# Nanobody recognition of a YolD-like protein

The target is a YolD-like family protein from a Clostridiaceae bacterium.

Target sequence: MKLERLITKGVQQNIPIEIQILLWNMQNKLRKQQKEINYLQVYRLEAIQKHLQLIEHTAEQPFYQMSYYCVVENAVTEKVYIIETDYHTKLVETMLLASEY

Starting nanobody, numbered sequentially along the chain: QVQLVESGGGLVQAGDSLRLSCAASGRTSRTHAIAWFRQAPGKEREFVAAILSNLGNTYYADSVRGRFTISKDNAKNTVNLRMNSLKSEDTAIYYCAAVNARVNYRNPKPEEVSYWGQGTQVTVSS

All structures and binding effects described here are computed predictions, and none has been measured.

## CDR1 and CDR2 around target Y39

The first trial changes the nanobody from S to T at position 29, T to I at 31, N to G at 54 and R to P at 102, and is predicted to improve binding. T29 keeps serine's hydrogen bonds to target E36 and the backbones of I37 and Y39, while position 31 still only grazes Y39. G54 replaces asparagine's contacts with target N38, Y39 and L40 with a backbone hydrogen bond to Y39. P102 gives up arginine's packing on target I83 and Y101 and its bond to the E100 backbone. These contacts do not explain the gain, but all four edits enter the working design.

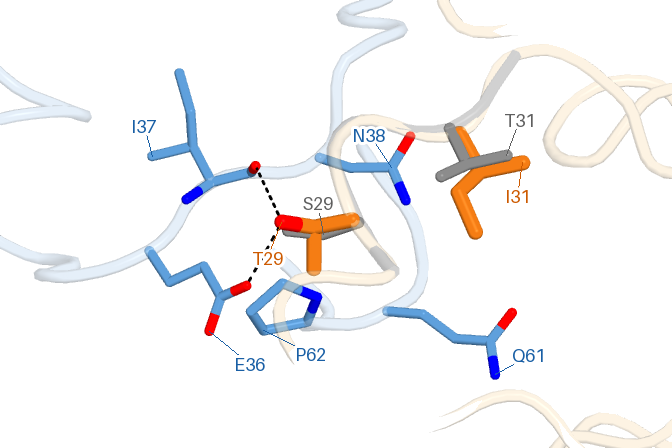
S to T at 29 and T to I at 31 near target E36, I37 and N38, with old side chains gray, new ones orange and target residues blue. These views use one predicted model apiece and draw its polar contacts as dashes; only those that persist from model to model count as bonds in the text.

With R to H at position 30 and L to G at 55, computed binding drops sharply. The model cannot place the variant reliably, so any explanation rests on the old contacts. Binder R30 forms salt bridges with target E84 and D86 and lies against L91, while L55 packs on target L40 and Y101. Histidine is shorter and mostly neutral, and glycine has no side chain, so both patches probably suffer. The edits are dropped.

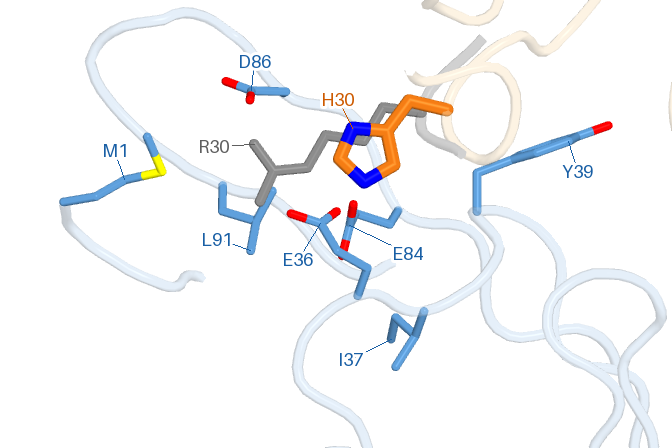
R to H at 30 near target E84, D86 and L91.

T to K at position 28 and L to I at 55 make binding far less likely, by the model, and neither is kept. The pose is uncertain. Binder T28 has no stable contact to lose, whereas isoleucine's branch near the backbone may fit target L40 and Y101 less well than leucine does.

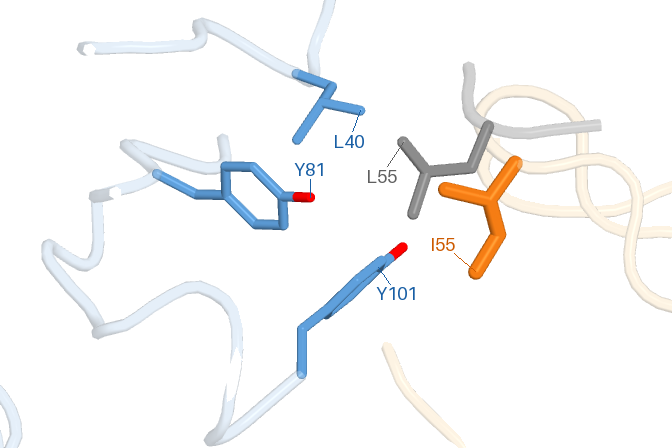
L to I at 55 beside target L40, Y81 and Y101.

## The margins of the interface

The next trial, T to G at position 28 with A to F at 101, is predicted to bind much worse, and the working design stands. No dependable pose emerges. Binder A101 only brushes target T85, so a ring may be too bulky there, or glycine may loosen CDR1.

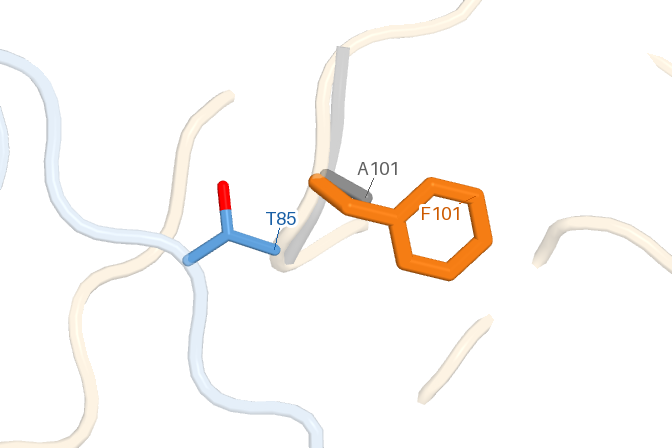
A to F at 101 near target T85, with the variant laid onto the earlier pose.

Combining T to A at position 28, R to K at 30, I to F at 31 and S to T at 53 is predicted to weaken binding greatly. The set is discarded, its pose unresolved. Of the replaced residues, only R30 makes substantial contact. Lysine retains the charge but lacks the broad guanidinium group that may help span target E84 and D86.

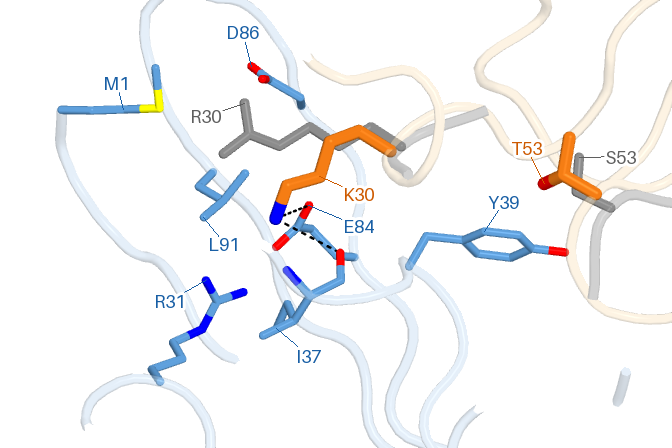
R to K at 30 and S to T at 53, with target Y39, E84 and D86.

For G to E at position 54, L to F at 55 and Y to Q at 115, computed binding falls steeply, and none is retained. The model finds no convincing placement. Glutamate may disturb the backbone geometry that lets G54 bond to target Y39, and phenylalanine may crowd leucine's site. Binder Y115 has only a glancing contact with target H88 to lose.

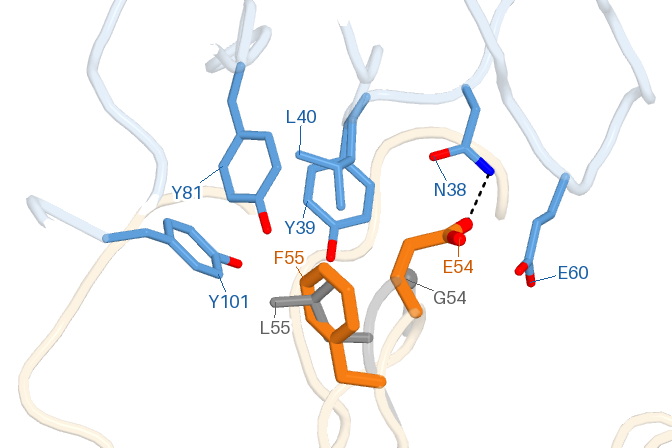
G to E at 54 and L to F at 55 near target Y39, L40 and Y101.

## The acidic patches and the hydrophobic patch

A trial of R to L at position 27, T to A at 29, R to I at 30 and H to G at 32 is predicted to impair binding severely and is set aside. Its pose is unreliable. In the working design, R27 pairs with target E36, and H32 packs on Y39 and bonds to the E84 backbone. Removing these side chains along with T29's hydroxyl and R30's charge plausibly dismantles CDR1's polar network.

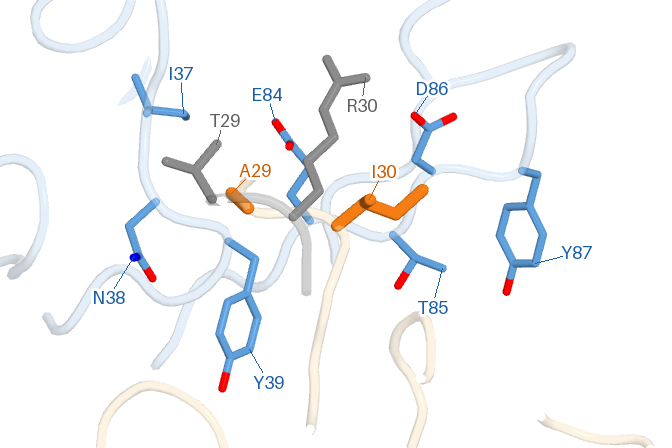
T to A at 29 and R to I at 30, laid onto the earlier pose, near target I37, E84 and D86.

The variant with R to K at position 27, L to W at 55 and A to Y at 101 is also far less likely to bind, by the model, and goes no further. Lysine could still pair with target E36, so the large rings facing target L40 and T85 are likelier culprits, though there is no trustworthy pose to check.

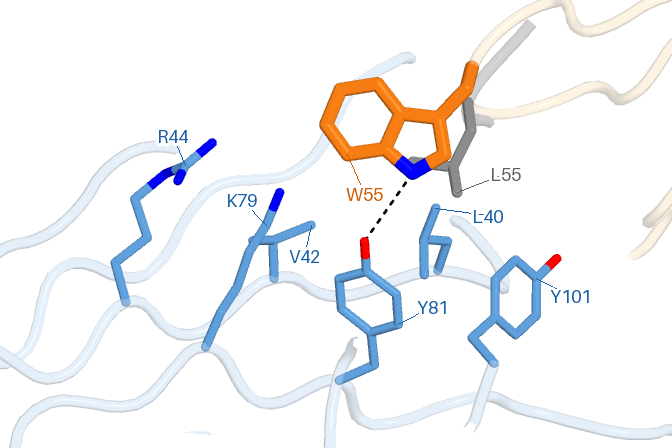
L to W at 55 near target L40, Y81 and Y101.

S to M at position 53 and A to V at 101 are predicted to strengthen binding, and both join the working design. M53, like serine, scarcely reaches target Y39. Binder V101, however, packs on target T85 and Y87, where alanine only skimmed T85, and H32 now also rests on T85. A modest increase in nonpolar bulk seems to suit this surface, although methionine may contribute too.

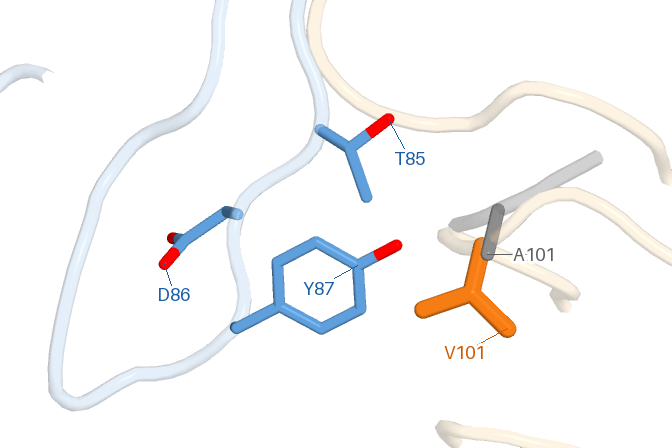
A to V at 101 beside target T85, D86 and Y87.

## CDR2 and the target's tyrosines

Computed binding goes down with I to N at position 31 and L to N at 52, so the pair is not adopted. N31 remains peripheral, while N52 exchanges leucine's packing on target Y101 for hydrogen bonds to Y39 and Y101. Binder R27 and Y105 gain contacts too. However, H32 loses its backbone bond to Y39 and its packing on T85, and L55 leaves target Y81, losses that may outweigh the gains.

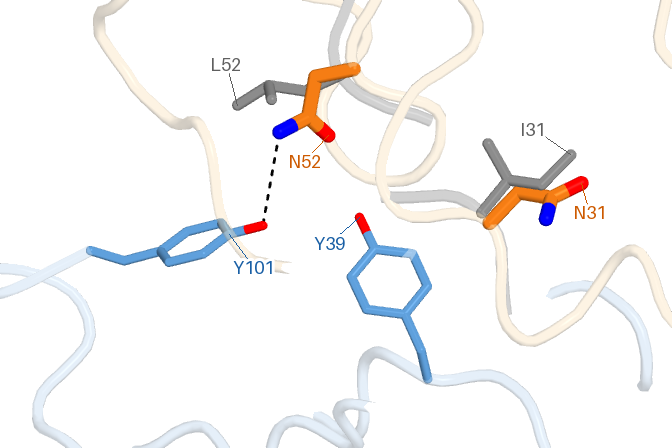
L to N at 52 and I to N at 31, with target Y39 and Y101.

Changing T to V at position 29 and L to R at 55 is predicted to weaken binding drastically, and both edits are left behind. The pose is in doubt. T29's main contact in this working design is a backbone bond to target Y39, which valine could keep. Arginine seems more disruptive, bringing charge to where leucine nestles against target L40, Y81 and Y101.

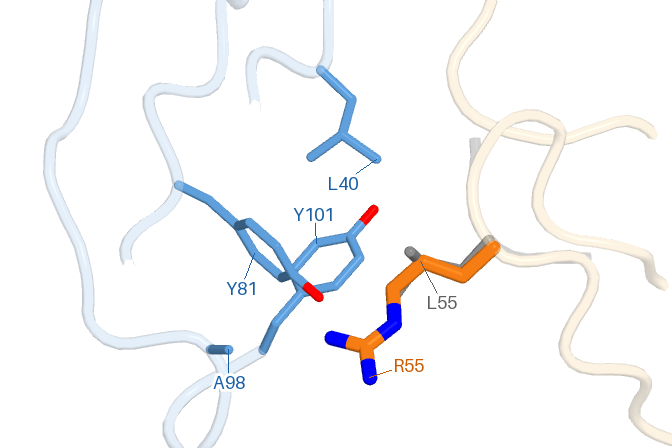
L to R at 55, laid onto the earlier pose, near target L40, Y81 and Y101.

L to I at position 55 with P to Y at 102 is predicted to bind much worse and is not carried forward. I55 still packs on target L40 and Y101 but misses Y81. Y102 packs on target Y101, whereas proline lightly touched T85 and Y87, and binder V101 loses Y87. New contacts elsewhere, including a salt bridge from binder K72 to target E60, apparently do not compensate.

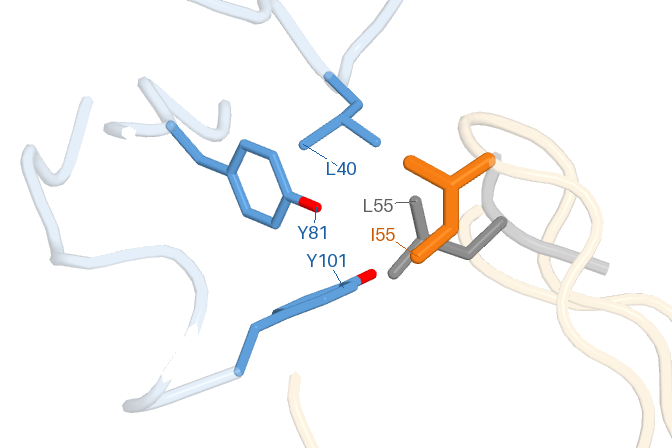
L to I at 55 against target L40, Y81 and Y101.

Together, T to I at position 29, R to K at 30 and L to Q at 55 send computed binding far down, leaving the working design unchanged. No pose can be assigned with confidence. Lysine may engage target E84 and D86 less fully than arginine, and glutamine offers a polar amide to a largely nonpolar patch.

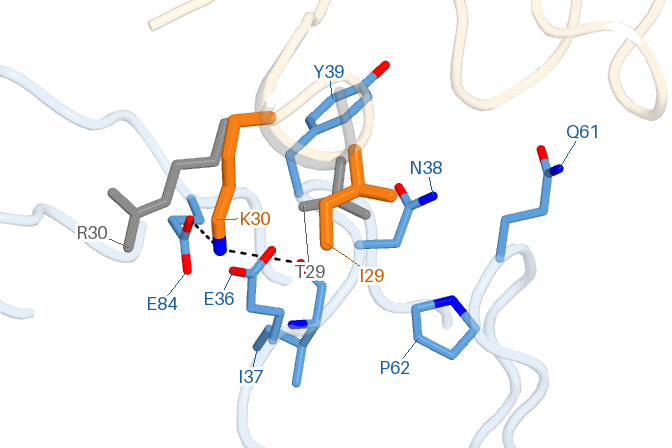
T to I at 29 and R to K at 30 near target E36, Y39 and E84.

Another trial makes L to P at position 52, G to I at 54, L to R at 55 and N to V at 100. It is predicted to impair binding and is not kept. I54 spreads over target N38, Y39, L40, E60 and Q61, and V100 gains packing and a backbone bond at D86. Yet P52 and R55 both lose target Y101, and R55 also leaves Y81 and approaches the positive R44 and K79. Repulsion, along with the loss of binder R27's salt bridge to E36, may offset the added packing.

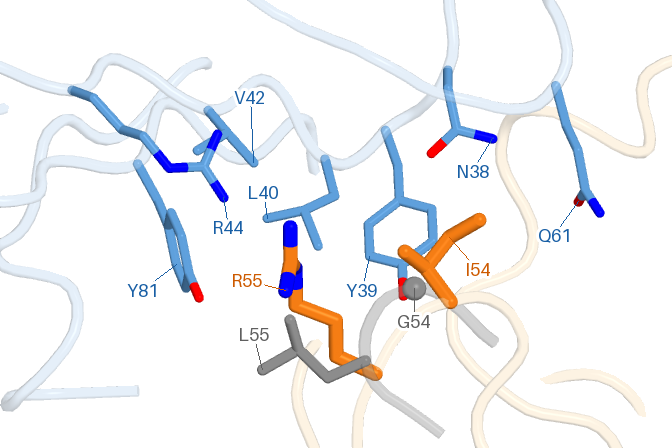
L to R at 55 and G to I at 54 near target Y39, L40 and R44.

## Contacts along target residues 36 to 39

Restoring the starting residues with T to S at position 29 and M to S at 53 makes binding less likely, by the model, so T29 and M53 stay. S29 keeps the backbone bond to target Y39 and adds a hydrogen bond to E36, while position 53 remains marginal. Binder R27 loses its salt bridge to E36 and N74 its packing on target Q61, which may account for the decline.

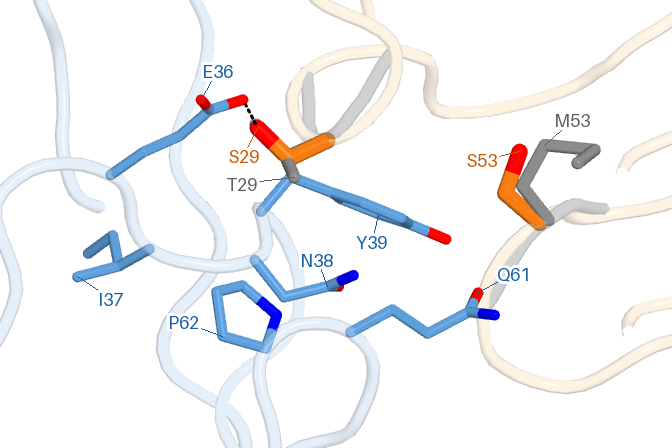
T to S at 29 and M to S at 53 near target E36, N38 and Y39.

With I to N at position 31, L to N at 52 and P to I at 108, the nanobody is predicted to bind better, and this becomes the working design. N31 stays peripheral, and N52 again trades packing for hydrogen bonds to target Y39 and Y101. Binder T29 gains contacts with E36 and P62, and the M53 backbone bonds to N38, although G54 loses its bond to Y39 and V101 its packing on Y87. The two asparagines alone lowered computed binding, so the edit at 108 makes the difference. Neither residue there holds a steady target contact, which suggests an indirect effect, perhaps through CDR3's shape.

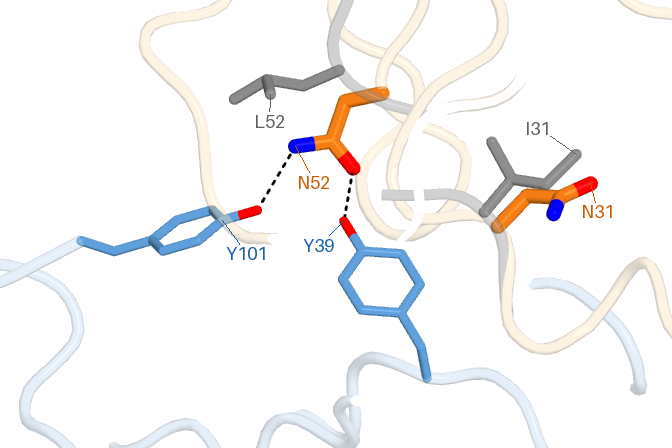
L to N at 52 and I to N at 31 beside target Y39 and Y101.

R to E at position 27, M to Q at 53 and L to R at 55 are predicted to weaken binding greatly and are dropped. The pose is again uncertain. Glutamate would face target E36 with a like charge, and arginine would displace leucine from its nonpolar site. Glutamine could in principle keep M53's backbone bond to N38.

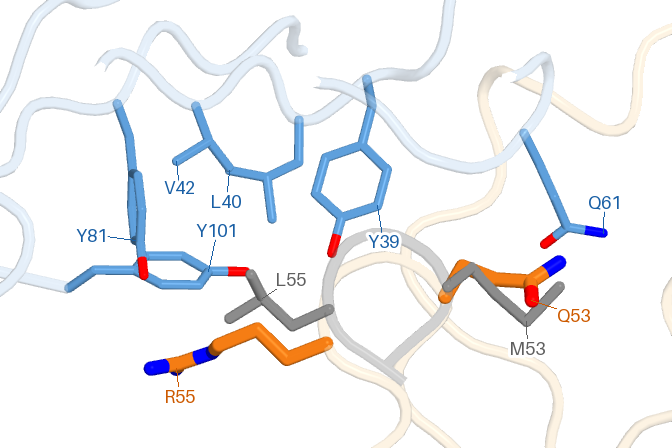
L to R at 55 and M to Q at 53 near target Y39, L40 and Y101.

## The interface as a whole

The best design overall is the one that introduces N31, N52 and I108, retaining T29, M53, G54, V101 and P102 from earlier trials. It is predicted to bind far better than the starting nanobody, with moderate confidence in the modelled interface.

Final sequence: QVQLVESGGGLVQAGDSLRLSCAASGRTTRNHAIAWFRQAPGKEREFVAAINMGLGNTYYADSVRGRFTISKDNAKNTVNLRMNSLKSEDTAIYYCAAVNVPVNYRNIKPEEVSYWGQGTQVTVSS

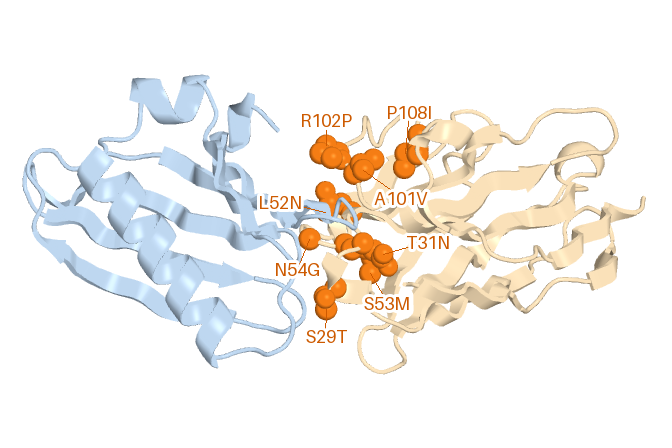
The final complex, with the target pale blue, the binder pale orange and side chains that differ from the start as orange spheres.

The predictions favor a charged and polar CDR1: arginine at 27 for target E36, arginine at 30 for E84 and D86, threonine at 29 along residues 36 to 39, and histidine at 32 against Y39. In CDR2 they favor leucine at 55 on target L40, Y81 and Y101, with glycine beside it at 54. Asparagine at 52 can bridge target Y39 and Y101, but is favored only in the variant with isoleucine at 108. Valine at 101 suits target T85. Binder Y105 adds hydrogen bonds to target Y39 and Y101, while framework K72 and N74 meet E60 and Q61.

The model argues against replacing R30 or L55, even conservatively, and against an acid at 27 or an aromatic ring at 101. Each of these changes comes with other edits, so its individual cost remains an inference.